Reshaping a nanobody against an Hpt domain-containing protein

The target is an Hpt domain-containing protein from a Paracoccaceae bacterium.

Target sequence: MISWKRMDELRAELGDDDFEEVVGLFLDEVEGALQRLAATQSASALQEDLHALRGSALNLGMQQLATLCREAETMLERGDPGLPDIAPIAAAFDASRTLLAENRLIATG

Starting nanobody, numbered sequentially along the chain: QVQLQESGGGLVQAGGSLRLSCAASGSTLSNYYVGWYRQAPGKQREFVAISLSDRSLAAGSVKGRFTISRDNAKNTVYLQMNSLEPEDTAVYYCNVLISGTHYWGQGTQVTVSA

Predicted complex (target, then binder):
């Protein structure tokens, strides 16, 4: 689900005092990318949005989210009929955010 | 692949200002986090500021004095440093985060004299 090694790296780079705020900025970016993805209706725009979302997920160590994005990209690259289902991608983000909040790495809403 | 070059460092008296530049080649910066870090002699590298698009954060230690900004047309990121203090003396590094990997520049020296 989450790379805790990546989280440790981020905390070491950012320092304890700034870590939570910057992780919050990263989460807002991932959520914004996910919202853009959900609104996308063409295969080419969807591929661009998946690529961006995967990069954002990797920055924060959201490994399952990144894997699902890569799988959807692969479907589009290979020309499979239809568009990939993004519901599992949204679910993976929600699960990852919950796990971060449970481990007290972010403030919860 | 991506290469970062910092510039704008130098010697300044306390209370003064400097603007650092970070120019990138080999990749555009527009969709990536770009940050500034610093390392004082005998200390570990410390976070200073980070930016993505229109959003930015400065470290608590420099908040209100330092501002990060971007010029995407020039593929360049800036750090405006105001009200400089001797404790701000360090080598300042630019950093871009691409898909979980940090890429670093070579650094520029900032020295603040009392």
């Amino acid at each position: 689900m989450i790379s805790w090694k990546r989280m440790d790296e981020l905390r070491a780079e950012l320092g304890d005092d700034d870590f939570e705020e910057v992780v919050g900025l990263f989460l807002d970016e991932v959520e914004g990318a996910l919202q853009r993805l959900a609104a996308t209706q063409s295969a080419s725009a969807l591929q661009e949005d998946l690529h961006a979302l995967r990069g954002s997920a990797l920055n924060l160590g959201m490994q399952q989210l990144a894997t699902l994005c890569r799988e959807a990209e692969t479907m589009l690259e290979r020309g499979d009929p239809g568009l990939p289902d993004i519901a599992p991608i949204a679910a993976a983000f929600d699960a990852s955010r919950t796990l971060l909040a449970e481990n007290r790495l972010i403030a919860t809403g | 692949q991506v290469q970062l070059q910092e510039s704008g460092g130098g010697l300044v008296q306390a209370g003064g200002s400097l603007r650092l530049s970070c120019a990138a080649s080999g990749s555009t910066l527009s969709n990536y986090y770009v940050g500034w870090y610093r390392q004082a002699p005998g200390k570990q590298r410390e976070f200073v500021a980070i930016s993505l698009s229109d959003r930015s954060l400065a470290a608590g230690s420099v908040k209100g004095r330092f501002t990060i900004s971007r010029d995407n047309a020039k593929n360049t990121v800036y750090l405006q440093m105001n009200s400089l203090e001797p404790e701000d003396t360090a080598v300042y590094y630019c950093n871009v985060l691409i898909s979980g990997t940090h890429y670093w520049g070579q650094g520029t020296q900032v020295t603040v004299s009392a």

Every structure and outcome here comes from a computer prediction, and none has been measured in the laboratory.

What happens when the starting binder takes Y33F, I50L and L97H together?

Prediction: It is expected to bind far worse, so the starting design remains the current lead. Binder Y33 hydrogen bonds to target E29 and the backbone of L25, and all three original residues touch target F26. Phenylalanine lacks tyrosine's hydroxyl and histidine is more polar than leucine, but the variant cannot be placed reliably, so the cause stays open.

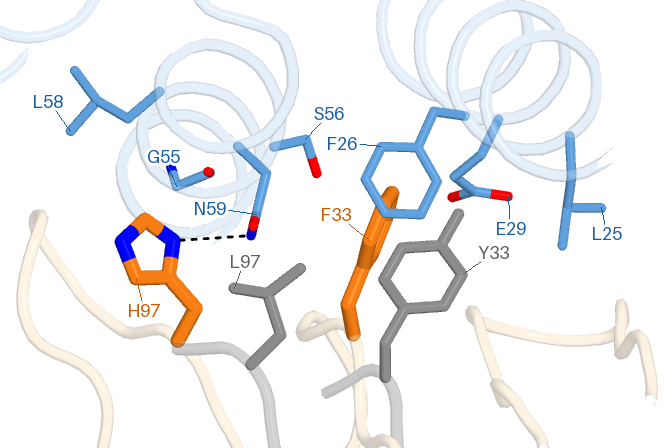
Y33F and L97H near target L25, F26, E29 and N59, with old side chains in gray, new ones in orange and target residues in blue. Each close-up shows one of several predicted models, with close polar atoms joined by dashes; some don't hold up in repeat predictions, and the text doesn't count them.

Does S30R, in CDR1, make a difference?

Prediction: Modelled binding is about the same, and the replacement is not kept. Neither serine nor arginine makes lasting contact with the target, so the added charge apparently finds no partner.

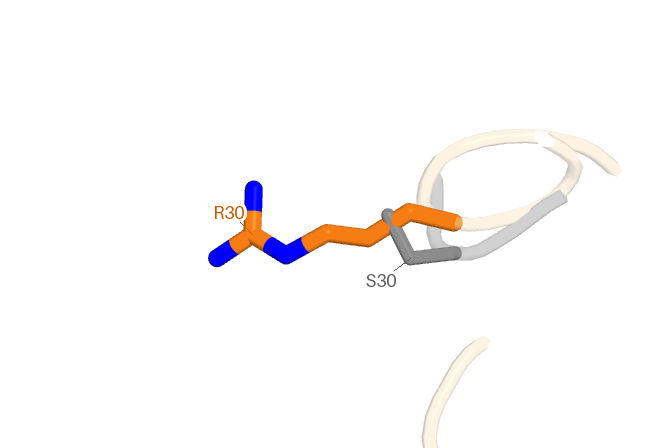
S30R, with no target residue near enough to be drawn.

How about L57Y in CDR2 with S99F in CDR3?

Prediction: This design is predicted to bind better and becomes the current lead. Y57 keeps leucine's contacts with target E21, V22 and L25, while also reaching and hydrogen bonding to D18. F99 retains the backbone hydrogen bond to target N59 and lays its ring against H51, R54, G55 and L58. Both rings plausibly help by covering more helical surface, though this round cannot divide the credit.

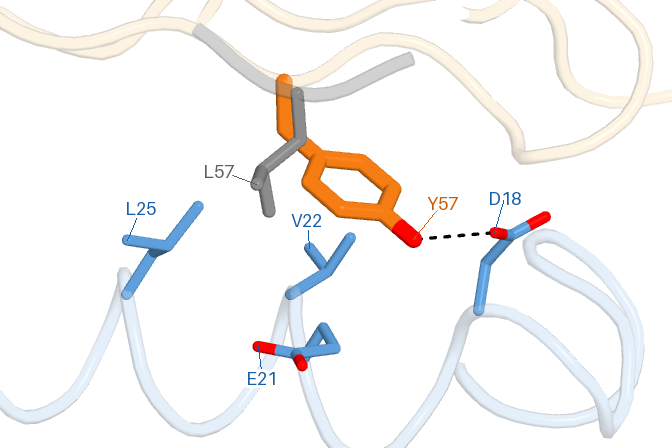
L57Y beside target D18, E21, V22 and L25.

What if R55E, Y57F and F99Y are made together?

Prediction: The computed binding is much worse, and the current lead stands. Binder R55 forms a salt bridge with target D28, which the negatively charged glutamate cannot do. F57 keeps its neighbours but loses the hydrogen bond to target D18. Y99 gains a hydrogen bond to target H51 and gives up contact with R54. Any of these losses could contribute.

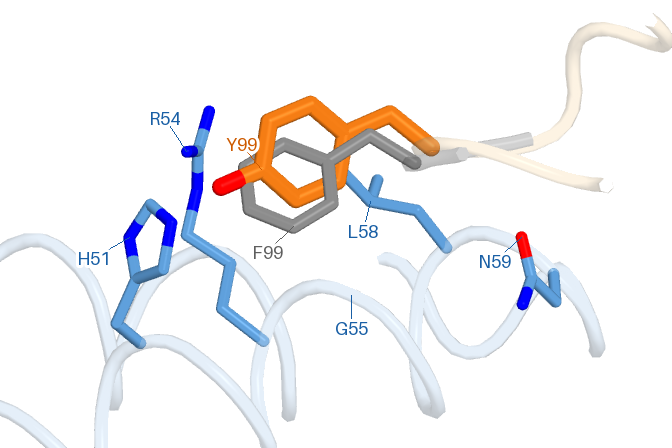
F99Y among target H51, R54, G55, L58 and N59.

What does Y33P do on its own in CDR1?

Prediction: The proline variant is predicted to bind better, and it takes over as the current lead. Tyrosine touches target F26, E29 and N59 and hydrogen bonds to E29 and S56, whereas proline touches only F26. Binder R55 also gains contact with target L25. The contacts alone do not explain the gain; perhaps proline's restricted backbone holds the loop in a useful shape.

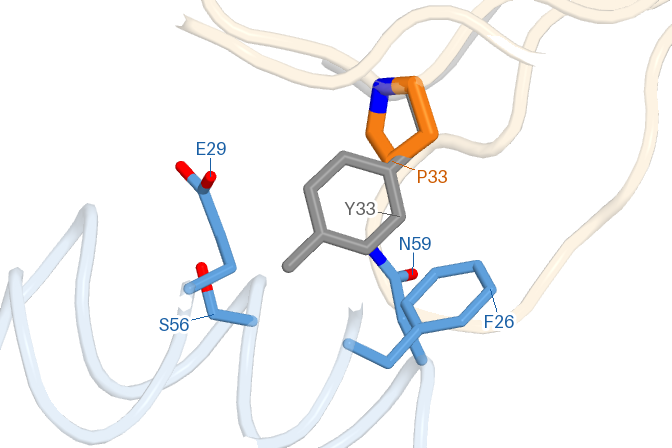
Y33P near target F26, E29, S56 and N59.

Suppose A59W in CDR2 is combined with I98D and F99H in CDR3. What follows?

Prediction: Far worse binding is expected, and none is kept. Binder A59 and I98 only graze target D18 and N59, respectively, while F99 covers the patch around target G55. No dependable arrangement emerges for the variant, so added bulk, a new charge and a more polar ring all remain suspects.

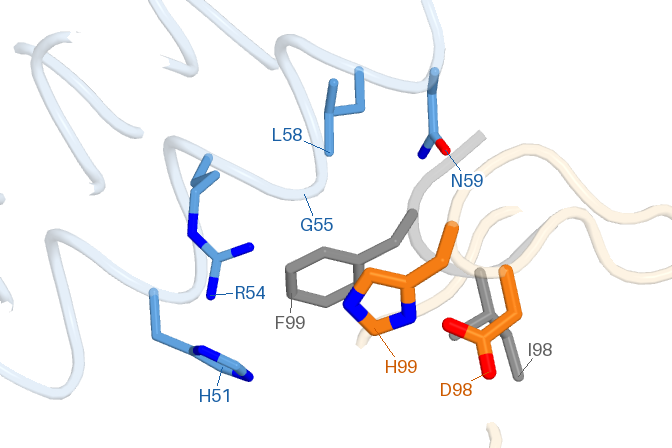
F99H and I98D, with the variant overlaid on the earlier design's pose, near target H51, R54, G55, L58 and N59.

How does the binder respond to I50K and L52V, both in CDR2?

Prediction: It is predicted to bind much worse, leaving the current lead in place. I50 rests against target F26, and L52 against L25, F26 and E29. Lysine may bring a charge into this largely nonpolar contact, and valine may be too short to fill it, but the variant's position is too uncertain to check either idea.

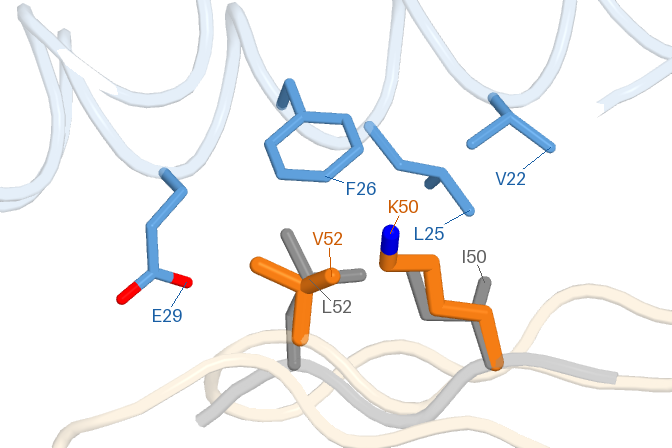
L52V and I50K, with the variant overlaid on the earlier design's pose, near target V22, L25, F26 and E29.

What comes of adding a side chain in CDR3 with G100L?

Prediction: Expected binding is essentially unchanged, so glycine stays. Leucine reaches target R6 and L58, but the backbone hydrogen bond to N59 disappears. Binder Y37, Y57 and L97 also lose contact with target E13, L25 and F26, respectively. Gains and losses seem to cancel.

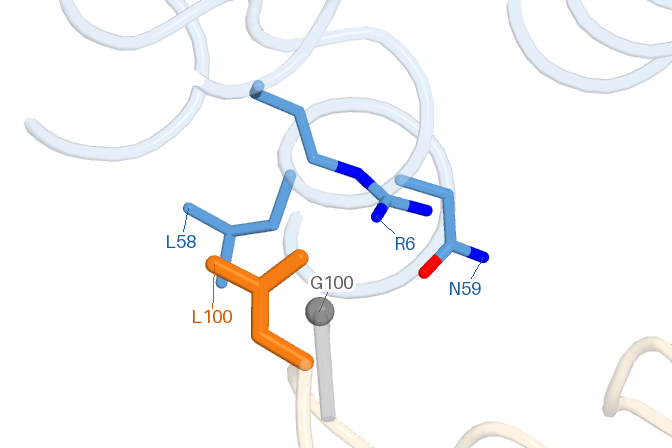
G100L beside target R6, L58 and N59.

Where do S53M, Y57R and G100F take the design?

Prediction: Modelled binding becomes far worse, and all three are dropped. R57 forms a salt bridge with target E21 but abandons tyrosine's contacts with D18, V22 and L25. M53 trades a side-chain hydrogen bond to target E29 for packing, and F100 touches target L58 in place of bonding to N59. The new charge pair may be poor compensation, especially as the bridge from binder R55 to target D28 also goes.

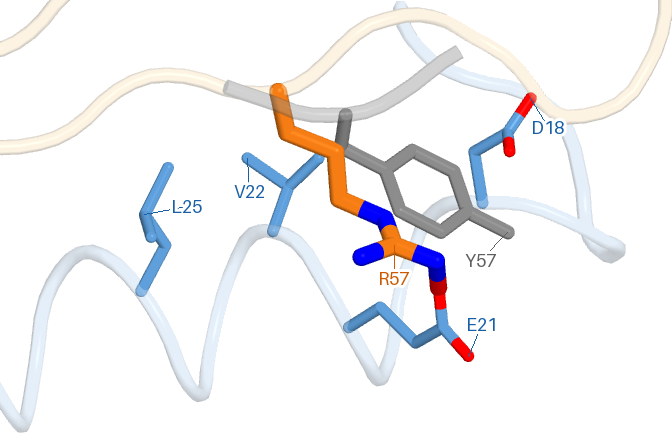
Y57R beside target D18, E21, V22 and L25.

And what of S53L, R55Y and S56N, clustered in CDR2?

Prediction: This variant is predicted to bind worse and is set aside. L53 loses serine's side-chain hydrogen bond to target E29. Y55 lies against target L25, D28 and E29 without arginine's salt bridge, and binder N56 has no regular partner where serine brushed target L25. Binder D54 picks up a backbone hydrogen bond to target E29, apparently too little to offset the losses.

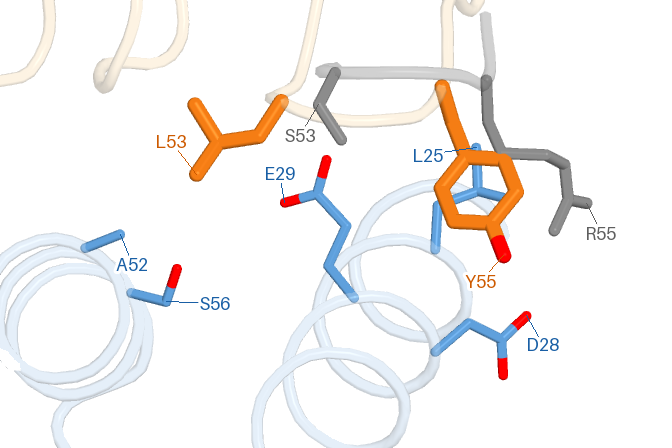
R55Y and S53L near target L25, D28, E29, A52 and S56.

What results from L52I and R55I in CDR2 with H102S in CDR3?

Prediction: Better binding is predicted, making this the current lead. I52 preserves leucine's contacts with target L25, F26 and E29. I55 stays against target L25 without the salt bridge to D28, and S102 gives up histidine's hydrogen bonds to target R6 and E13. These losses offer no clear reason for the gain. The isoleucines may suit the nonpolar surface better, but no replacement is tested alone.

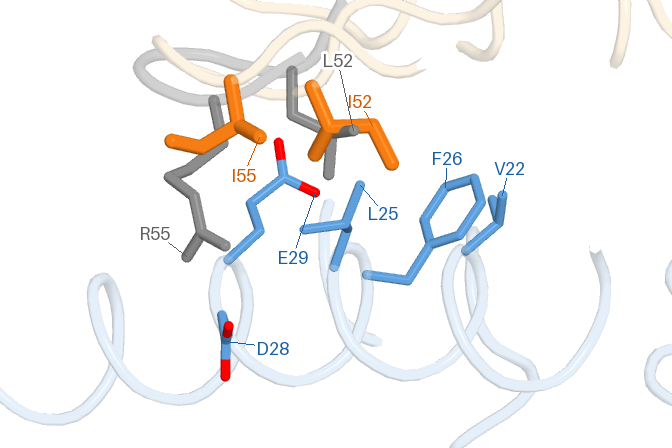
L52I and R55I near target V22, L25, F26, D28 and E29.

How does a round of S53K, Y57S and F99L turn out?

Prediction: The design is expected to bind far worse and is not adopted. S57 hydrogen bonds to target E21 but loses tyrosine's broad coverage, and L99 keeps only target H51 from phenylalanine's patch. K53 presses against target E29, which serine only skims, yet comes near the similarly charged target R36. Lost surface and charge repulsion are both plausible costs.

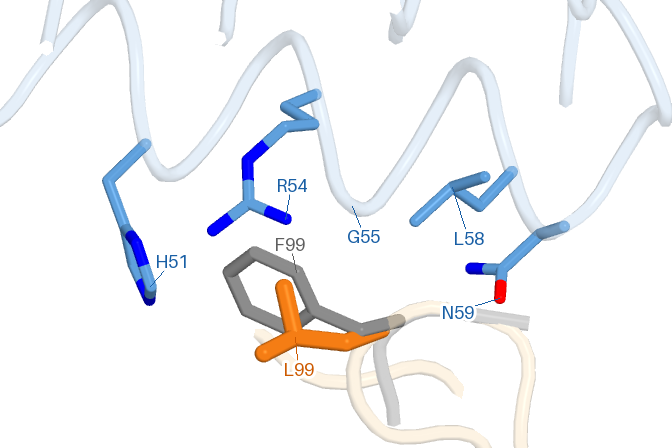
F99L among target H51, R54, G55, L58 and N59.

What if I52L restores the earlier leucine while F99D introduces an acid?

Prediction: The pair is predicted to bind worse, so the current lead holds. L52 meets the same target residues as isoleucine. D99 only skims target R54, G55, L58 and N59, and the backbone hydrogen bond to N59 is gone. That makes the missing ring the likelier cause.

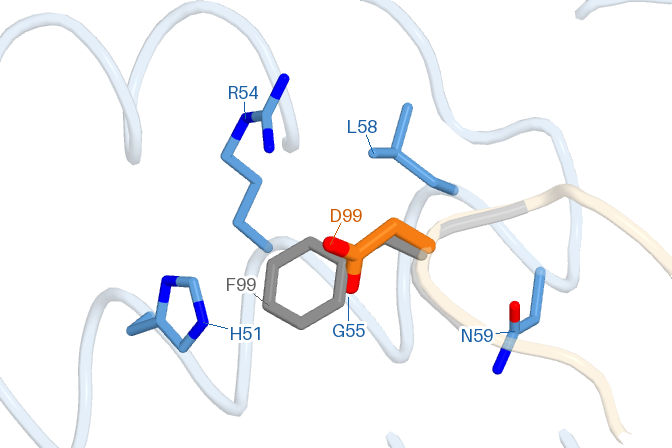
F99D among target H51, R54, G55, L58 and N59.

What happens when CDR3 takes L97E, F99S and G100V?

Prediction: Computed binding is much worse, and nothing carries forward. L97 touches target F26, whereas E97 pairs with target R6 and sits close to the like charge of E13. S99 and V100 lose their hold on the target, including the backbone bonds to N59. The whole binder shifts, suggesting that this loop helps set its position.

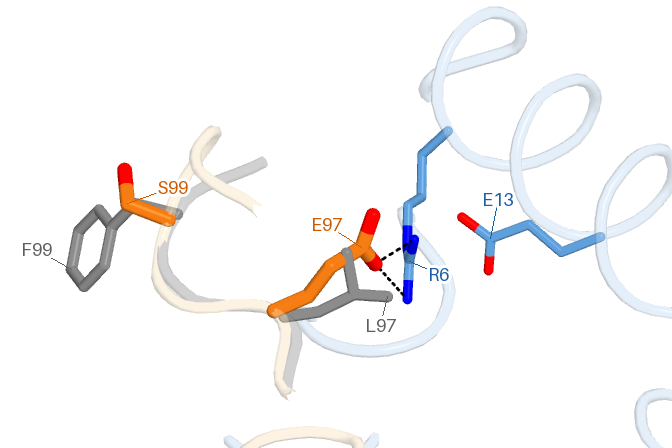
F99S and L97E, with the old binder overlaid on the new pose, near target R6 and E13.

How does L97E fare when its companion is Y57F?

Prediction: This combination is predicted to bind far worse and is discarded. It removes the hydroxyl that bonds to target D18 and puts an acid where leucine meets target F26. Either could hurt, and the modelled complex is too uncertain to distinguish them.

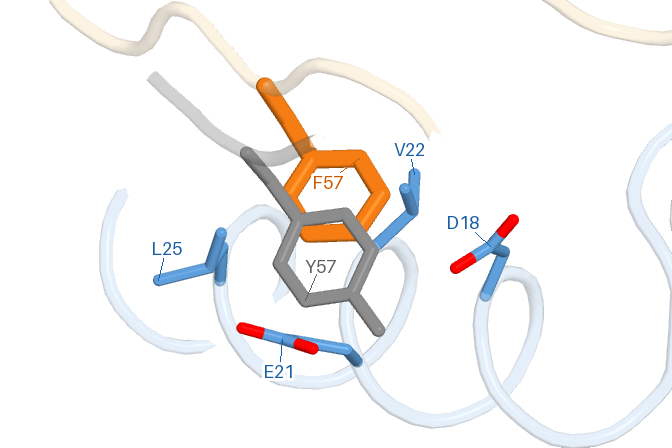
Y57F beside target D18, E21, V22 and L25.

What should we expect from I52F, S53R and F99Y?

Prediction: Much worse binding is predicted, and the current lead is unchanged. F52 loses contact with target L25. R53 forms a salt bridge with target E29 but approaches the positive R36. Y99 hydrogen bonds to target H51 while losing R54 and the backbone bond to N59. The larger side chains may disturb the fit more than their polar contacts repay.

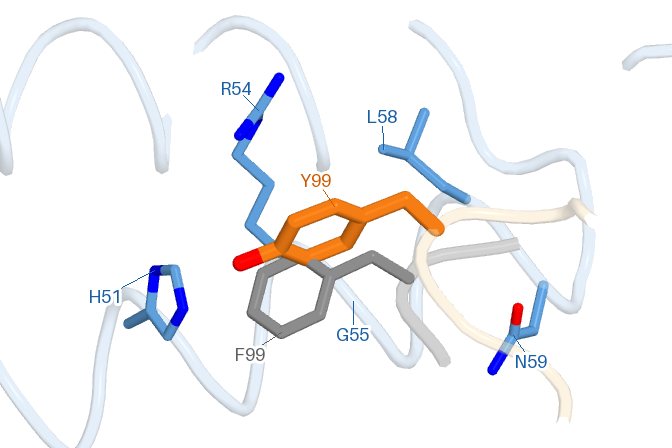
F99Y near target H51, R54, G55, L58 and N59.

What does the single replacement P33L do in CDR1?

Prediction: Leucine is modelled as binding far worse, so proline stays. L33 touches target N59 as well as F26, but the binder moves: its F47 leaves target V22, I52 leaves target L25, and G60 loses its backbone bond to target D18. Size alone is an unlikely explanation, since the larger tyrosine is accommodated in earlier designs. Shape or backbone preference may matter more.

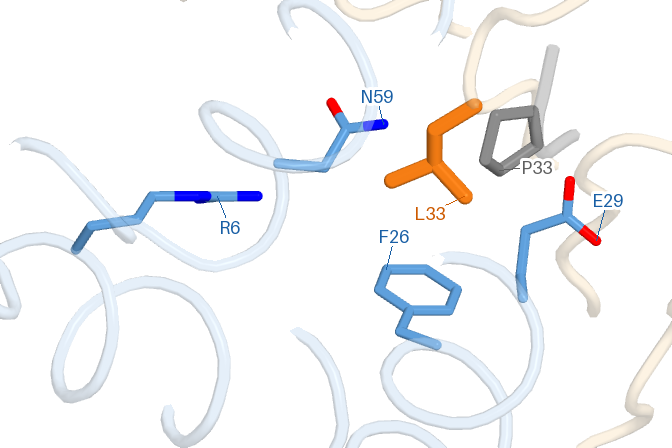
P33L near target R6, F26, E29 and N59.

How do L97I, F99Y and G100P work together in CDR3?

Prediction: The variant is expected to bind much worse and is left behind. I97 loses target F26 and merely brushes R6 and N59. Y99 retains only target R54 and L58, and neither it nor P100 keeps a backbone bond to target N59. Proline may distort the loop, though its effect is not isolated.

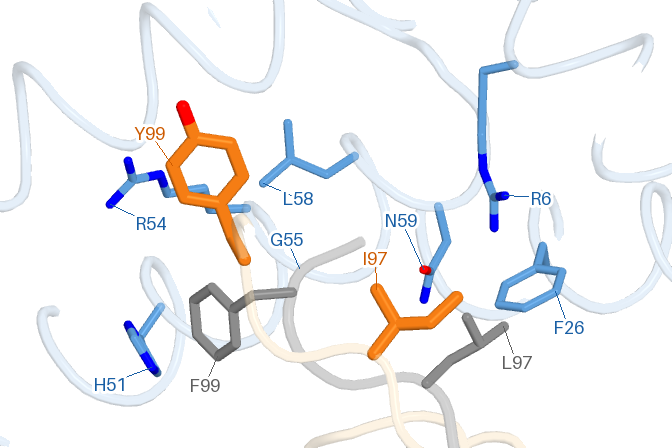
F99Y and L97I near target R6, F26, H51, R54, G55, L58 and N59.

What about introducing charges with I52K and F99E?

Prediction: Predicted binding is far worse, and neither is kept. K52 forms a salt bridge with target E29 and a hydrogen bond to S56 but leaves L25. E99 pairs with target R54 and hydrogen bonds to H51, at the expense of the ring's packing. Charged groups are costly to remove from water, which may explain why finding partners is not enough.

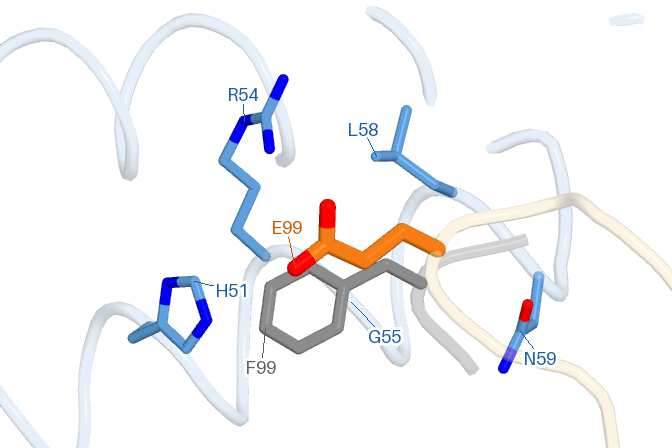
F99E among target H51, R54, G55, L58 and N59.

The best design overall carries Y33P, L52I, R55I, L57Y, S99F and H102S. It is predicted to bind far better than the starting nanobody, and its interface is modelled with confidence.

Final sequence: QVQLQESGGGLVQAGGSLRLSCAASGSTLSNYPVGWYRQAPGKQREFVAISISDISYAAGSVKGRFTISRDNAKNTVYLQMNSLEPEDTAVYYCNVLIFGTSYWGQGTQVTVSA

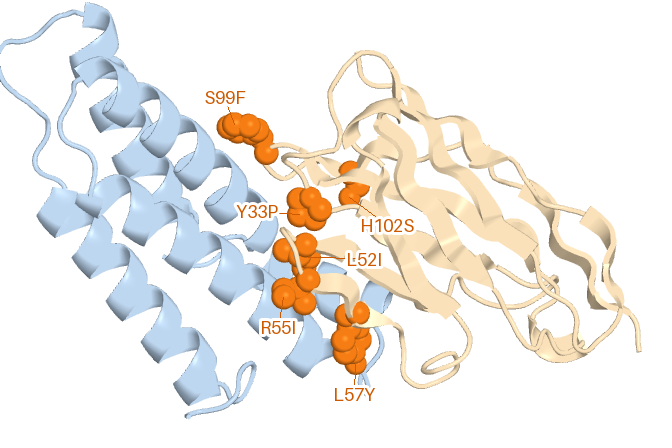
The whole final complex, with the target in pale blue, the binder in pale orange and side chains that differ from the start as orange spheres.

So what does this target want from a binder? The predictions favor two aromatic anchors: tyrosine at binder position 57, covering target D18, E21, V22 and L25 and hydrogen bonding to D18, and phenylalanine at 99, covering target H51, R54, G55 and L58. Every variant that replaces either is predicted to bind worse, although each also carries other changes.

Around target V22, L25 and F26, the predictions favor nonpolar side chains: proline at binder position 33, isoleucine at 50, 52 and 55, and leucine at 97. In the framework, Y37 rests on target E13, F47 covers target L14, D18 and V22, and the G60 backbone bonds to target D18. The backbones of binder F99 and G100 bond to target N59, though leucine is tolerated at 100, as is arginine at the noncontacting position 30.

The predictions argue against leucine at binder position 33 and against combinations that shrink the aromatic anchors or put charge at 50, 52, 97 or 99. On this surface they generally favor keeping well-fitted nonpolar contact over trading it for another salt bridge or hydrogen bond.